Interviewer: The target is an HTH merR-type domain-containing protein from Actinomycetes.

Target sequence: MTGESPVDPERGVYGISVAADLVGMGIQNLRLYEARGLLDPDRTEGGTRRYSANDLDRLRRIGTLLDAGLNLAGIAMVLQLEGRIVELEANR

Starting nanobody, numbered sequentially along the chain: QVQLQESGGGLVQAGGSLRLSCTTSGFTFSIKGMSWFRQAPGEEREFVGAINVLGGSTDYADSVKGRFTISRDNAKNTFYLQMNSLKTEDTAVYYCAKMKSPSGMRRPSGARYWGQGTQVTVSS

Designer: All the structures and binding effects discussed here are computed predictions, not measurements.

Interviewer: The starting nanobody is our template, meaning the best design so far. True or false: its S103Y variant binds about equally well.

Designer: False; it is predicted to bind worse. S103, in the binder's CDR3 loop, only grazes target L79, Q80 and G83. The tyrosine candidate has no reliable pose, so contacts cannot explain the loss.

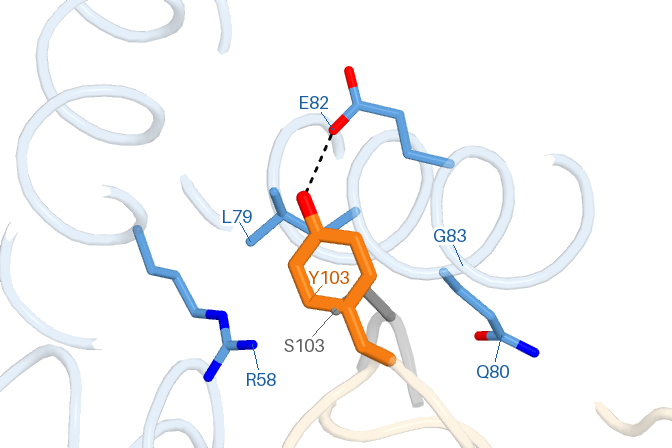
S103Y near target L79, Q80 and G83, with the old side chain gray, the new one orange and target residues blue. Each close-up shows one of several predicted models, with close polar atoms joined by dashes; the description keeps to bonds found in a majority of the models.

Interviewer: Might S101D/Y113L bind more poorly?

Designer: Yes, poorer binding is expected. In CDR3, S101 rests against target R58 and Y113 brushes target D40. Aspartate could in principle pair with that arginine, but the candidate's placement is uncertain, and neither replacement can be blamed alone.

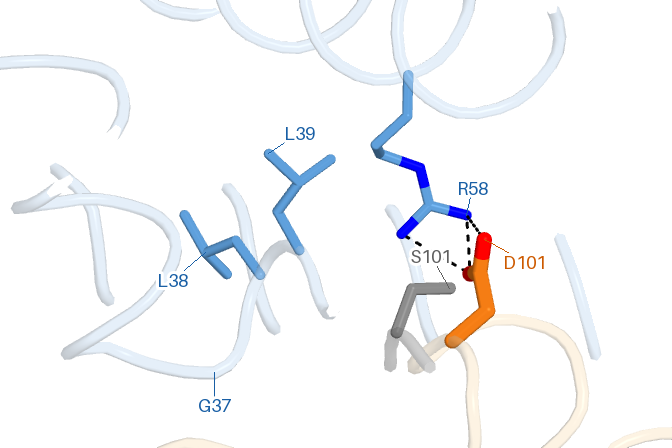
S101D near target L38, L39 and R58.

Interviewer: Would R107Y be a step backward?

Designer: Yes, predicted binding worsens. This CDR3 arginine hardly reaches target G83, and without a dependable pose for the tyrosine, the cause stays open.

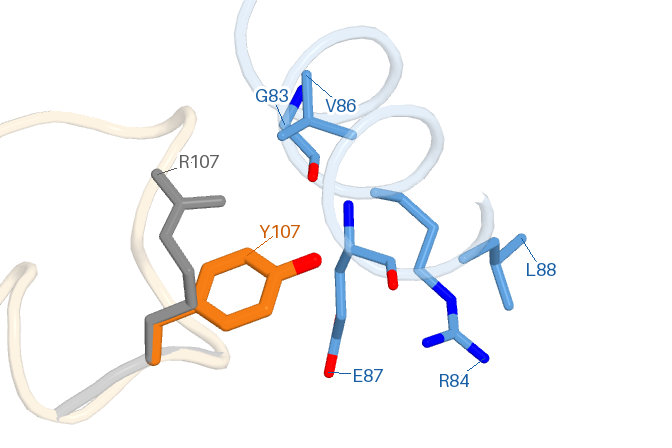
R107Y laid onto the template's pose, near target G83, R84 and E87.

Interviewer: Does K100R/R112A hold on more tightly?

Designer: Seemingly not; its modelled grip loosens. In CDR3, K100 forms a backbone hydrogen bond with target D40, while R112 makes a salt bridge and a hydrogen bond to D40 and touches target D42. The new pose is unresolved. Losing the R112 side chain plausibly hurts, though that replacement is not isolated.

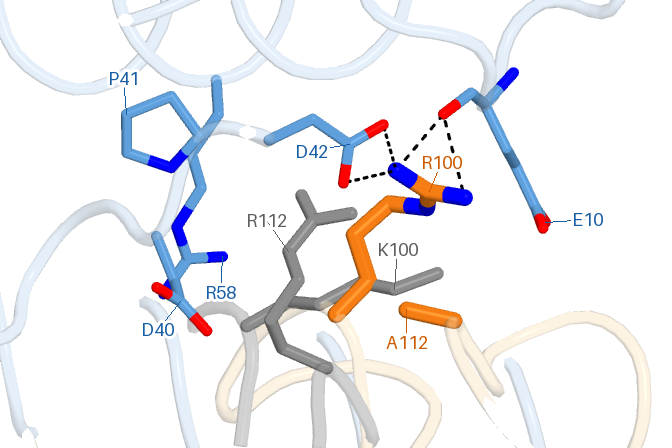
K100R/R112A near target E10, D40 and D42.

Interviewer: Does S103K compromise recognition?

Designer: Yes, in the prediction it does. A long, positive side chain replaces the small serine beside target L79, but no trustworthy pose shows why that matters.

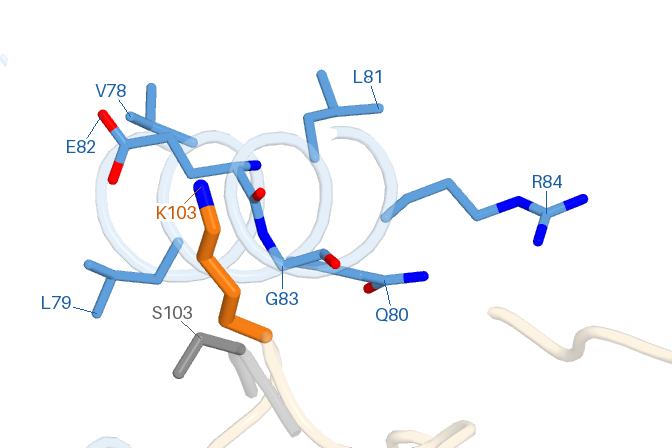
S103K laid onto the template's pose, near target L79, Q80 and G83.

Interviewer: What is the expected outcome of D59L?

Designer: Probably diminished binding. D59 in CDR2 only skims target Q80, and the leucine cannot be placed reliably. A hydrophobic group may suit this polar neighbourhood poorly.

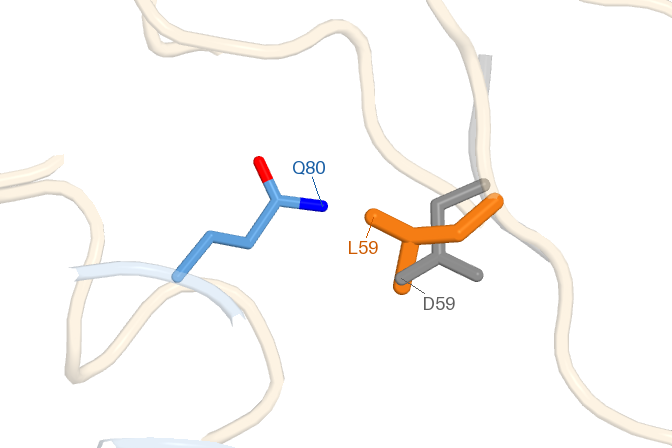
D59L near target Q80.

Interviewer: True or false: R106Y and the template bind about equally.

Designer: False; the candidate is predicted to bind far better. R106 in CDR3 lies against target R84 and E87, putting two positive charges close together. Tyrosine keeps both neighbours, adds packing against target Q80 and G83, and hydrogen-bonds to Q80. Binder D59 also gains a salt bridge with R84. Relieved repulsion and a broader fit probably both help. This becomes the template.

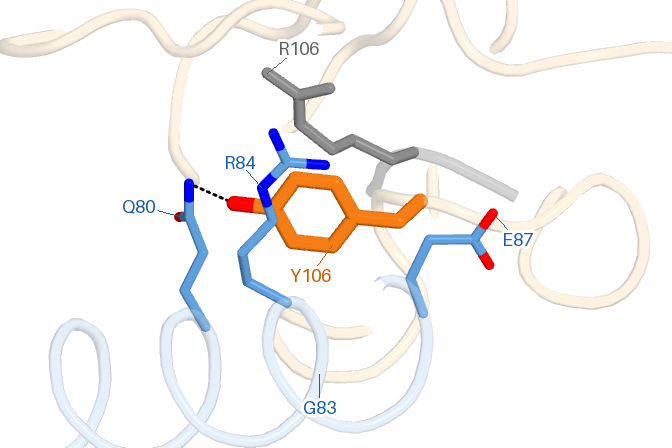
R106Y near target Q80, G83, R84 and E87.

Interviewer: On this template, might S103Y bind more poorly?

Designer: No; predicted binding is similar, so serine stays. Tyrosine trades contact with target L79 for E82, G83 and V86, apparently an even exchange. The same replacement hurts the starting design, so its effect depends on context.

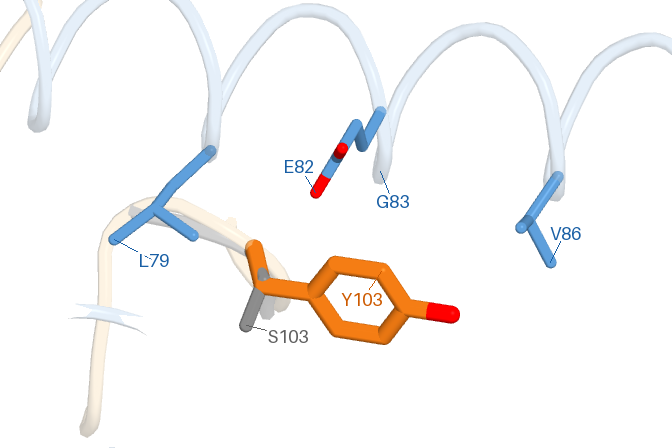
S103Y near target L79, E82, G83 and V86.

Interviewer: Would G55R be a step backward?

Designer: Yes, computed binding worsens sharply. G55 in CDR2 has no lasting target contact, and the candidate has no clear pose. The loop may need glycine's small size or backbone freedom, but the contacts don't settle that.

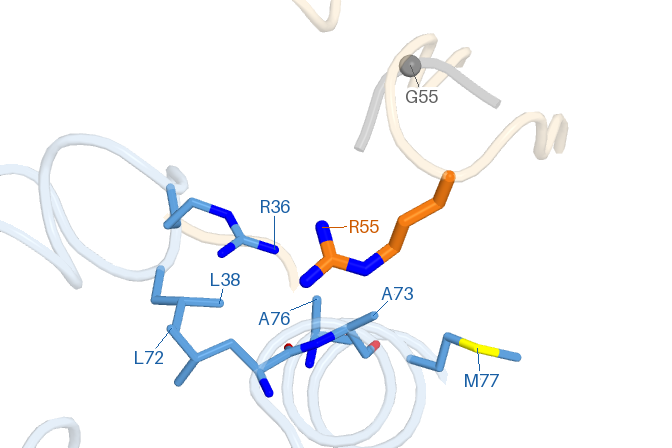
G55R laid onto the template's pose, near target L72, A73 and A76.

Interviewer: Does K100G hold on more tightly?

Designer: Seemingly not; its predicted grip loosens. Glycine preserves the backbone hydrogen bond to target D40 but loses lysine's salt bridge with target E10, suggesting that the side chain matters too.

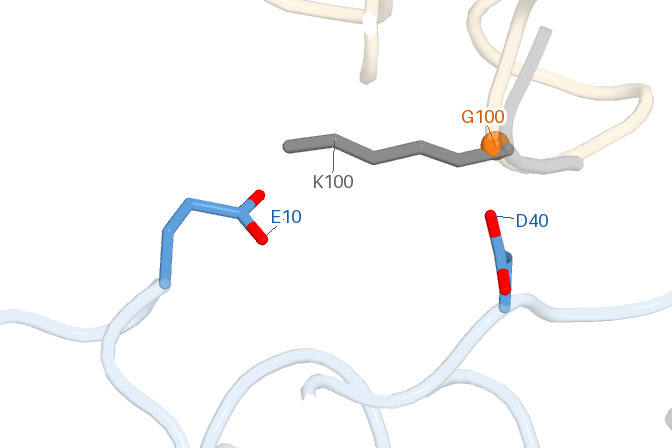
K100G near target E10 and D40.

Interviewer: Does P102V compromise recognition?

Designer: Yes, modelled recognition suffers. This CDR3 proline nestles among target L38, A76, L79 and Q80. Valine keeps packing only against the last two, and a new backbone hydrogen bond to L38 and added contacts elsewhere fail to compensate. Proline's ring probably both fills the site and shapes the loop.

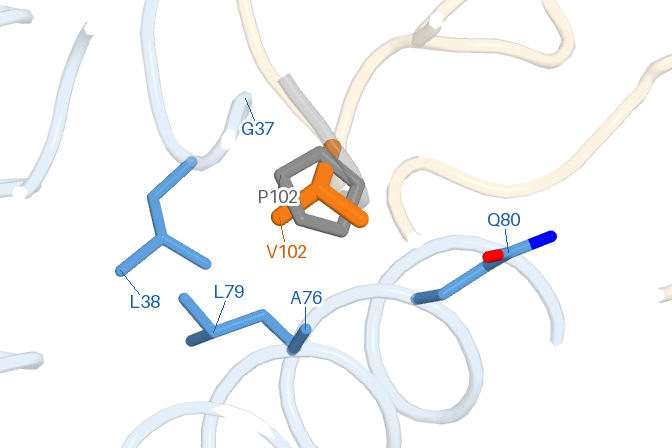
P102V near target L38, A76, L79 and Q80.

Interviewer: What should we expect from K100F/Y106S?

Designer: Greatly diminished binding is predicted, with no credible pose. Phenylalanine cannot reproduce lysine's salt bridge to target E10, and serine is too small to cover the target helix from Q80 to E87 as tyrosine does. Either loss could contribute.

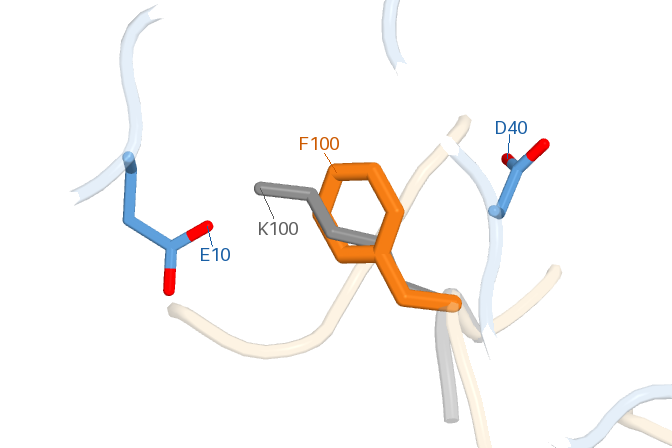
K100F laid onto the template's pose, near target E10 and D40.

Interviewer: True or false: L54P/S103Y and the template bind about equally.

Designer: False; predicted binding is far worse. L54 in CDR2 touches target A73 and S103 touches target L79, while the new contacts are uncertain. Since S103Y alone is tolerated on this template, suspicion falls on proline, which may distort CDR2 as well as remove leucine's packing.

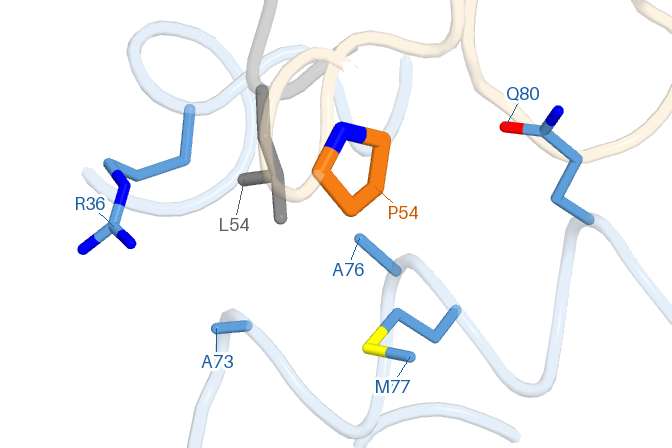
L54P laid onto the template's pose, near target R36, A73 and A76.

Interviewer: Might G33P bind more poorly?

Designer: No; it is expected to bind far better, and becomes the template. G33 in CDR1 has no stable contact, whereas proline sits against target G37. Binder K32 gains a hydrogen bond to the backbone of target A35, and binder N52 gains bonds to target A76 and Q80. Proline may fill the space over the target's glycine while steadying its own loop.

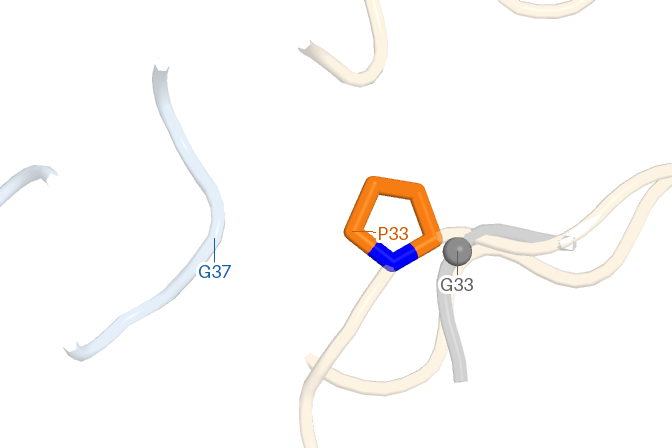
G33P near target G37.

Interviewer: Would I31E/G104D be a step backward?

Designer: No, a predicted step forward, and both replacements join the template. In CDR1, isoleucine's faint contact with target R36 becomes a glutamate salt bridge. In CDR3, aspartate pairs with target R58 where glycine has no steady partner. These pairings seem to outweigh a few lost contacts and D104's proximity to the negative target E10, though neither replacement earns the credit alone.

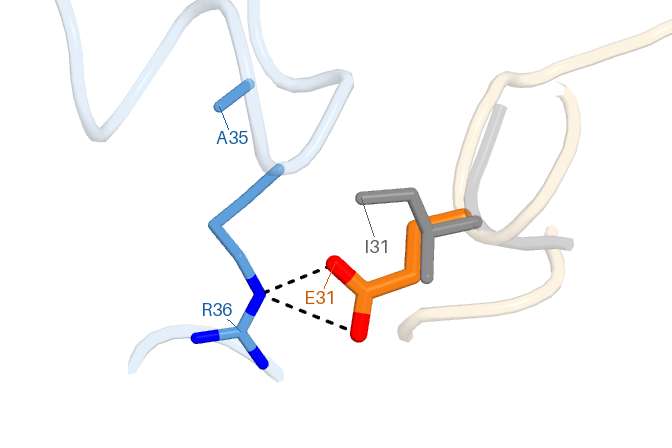
I31E near target A35 and R36.

Interviewer: Does Y106R hold on more tightly?

Designer: Seemingly not; the computed grip loosens. Arginine reaches target L88 but gives up the hydrogen bond to target Q80 and again brings positive charge beside R84. Binder L54 loses some packing too. Tyrosine stays.

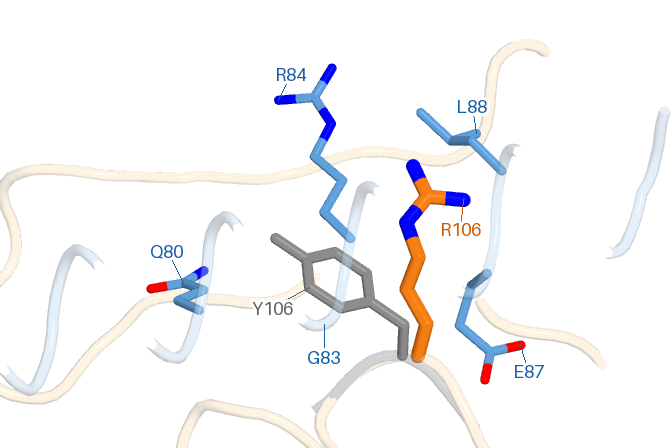
Y106R near target Q80, R84, E87 and L88.

Interviewer: Does S103E compromise recognition?

Designer: No, predicted recognition is about the same, and the template stands. Glutamate keeps serine's contact with target L79 and forms a salt bridge with target R58, but approaches the negative target E82. Attraction and repulsion may roughly cancel.

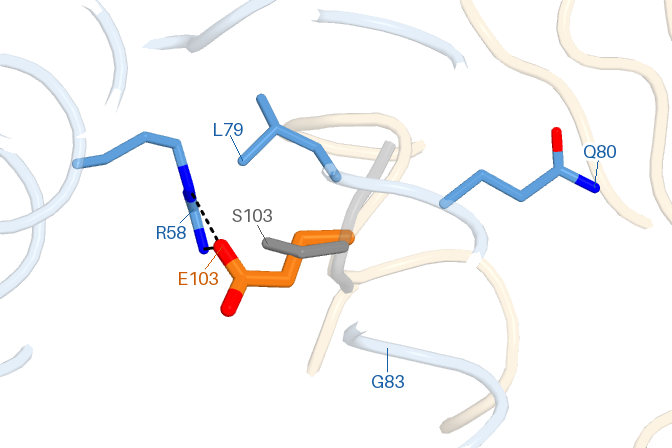
S103E near target R58 and L79.

Interviewer: What is the expected outcome of N52S?

Designer: Probably unchanged binding, so asparagine stays. N52 in CDR2 hydrogen-bonds to target Q80 and the backbone of A76. Serine scarcely reaches Q80, and binder S57 loses its bond there too. The contacts don't explain why this costs so little.

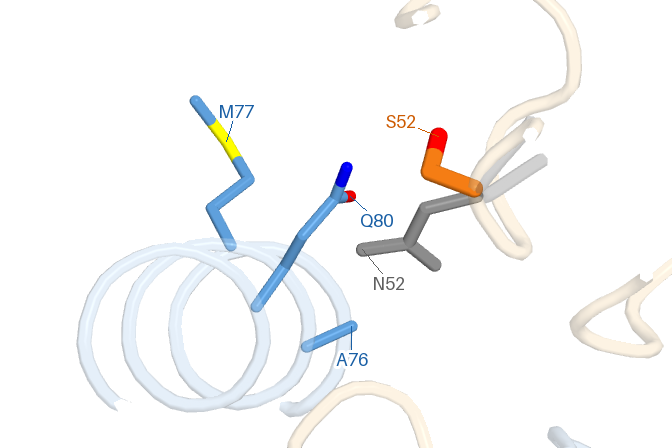
N52S near target A76 and Q80.

Interviewer: True or false: S103T/D104R and the template bind about equally.

Designer: False; the candidate is predicted to bind worse. Threonine swaps packing against target L79 for a hydrogen bond to its backbone. Arginine pairs with target E10 but faces the positive target R58, aspartate's former partner, while binder K100 loses its own bridge to E10. The charge reversal is the likelier cause, despite new salt bridges from binder R112, but it is not tested alone.

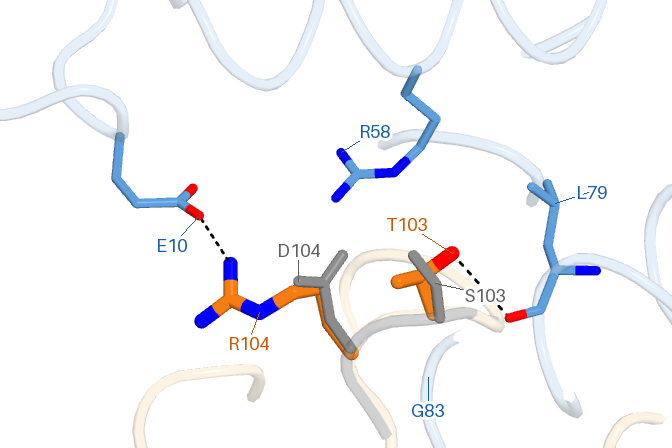
S103T/D104R near target E10, R58 and L79.

Interviewer: Which design is best overall?

Designer: The one carrying I31E/G33P/G104D/R106Y. It is predicted to bind far better than the start, with a confidently modelled interface.

Its sequence: QVQLQESGGGLVQAGGSLRLSCTTSGFTFSEKPMSWFRQAPGEEREFVGAINVLGGSTDYADSVKGRFTISRDNAKNTFYLQMNSLKTEDTAVYYCAKMKSPSDMYRPSGARYWGQGTQVTVSS

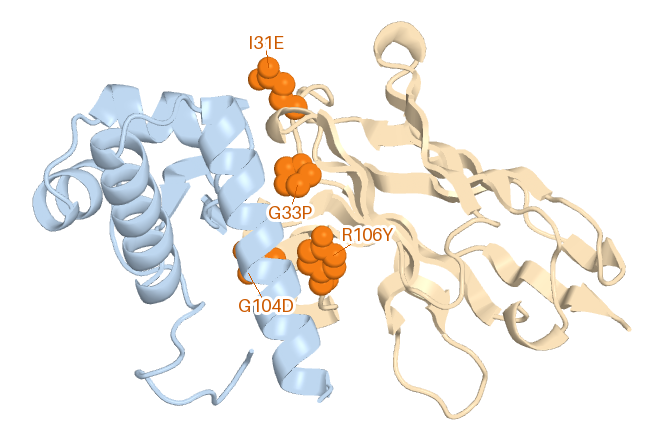
The whole final complex, with the target pale blue, the binder pale orange and side chains that differ from the start as orange spheres.

Interviewer: What does this target want from a binder?

Designer: The predictions favor tyrosine at binder position 106, lying along the target helix from Q80 to E87, and proline at 33, against target G37. They also favor proline at 102 and probably leucine at 54, on the hydrophobic patch around target L38 and A76.

Around these, they favor matched charges: binder K100 for target E10, binder K98 and R112 for target D40, and binder D59 for target R84. Acidic side chains at 31 and 104 meet target R36 and R58, though they are supported only as a pair.

Binder positions 52 and 103 tolerate some change in the improved templates, without predicted gain. The predictions argue against arginine at 55, 106 and probably 104, against proline at 54, and against removing the lysine side chain at 100.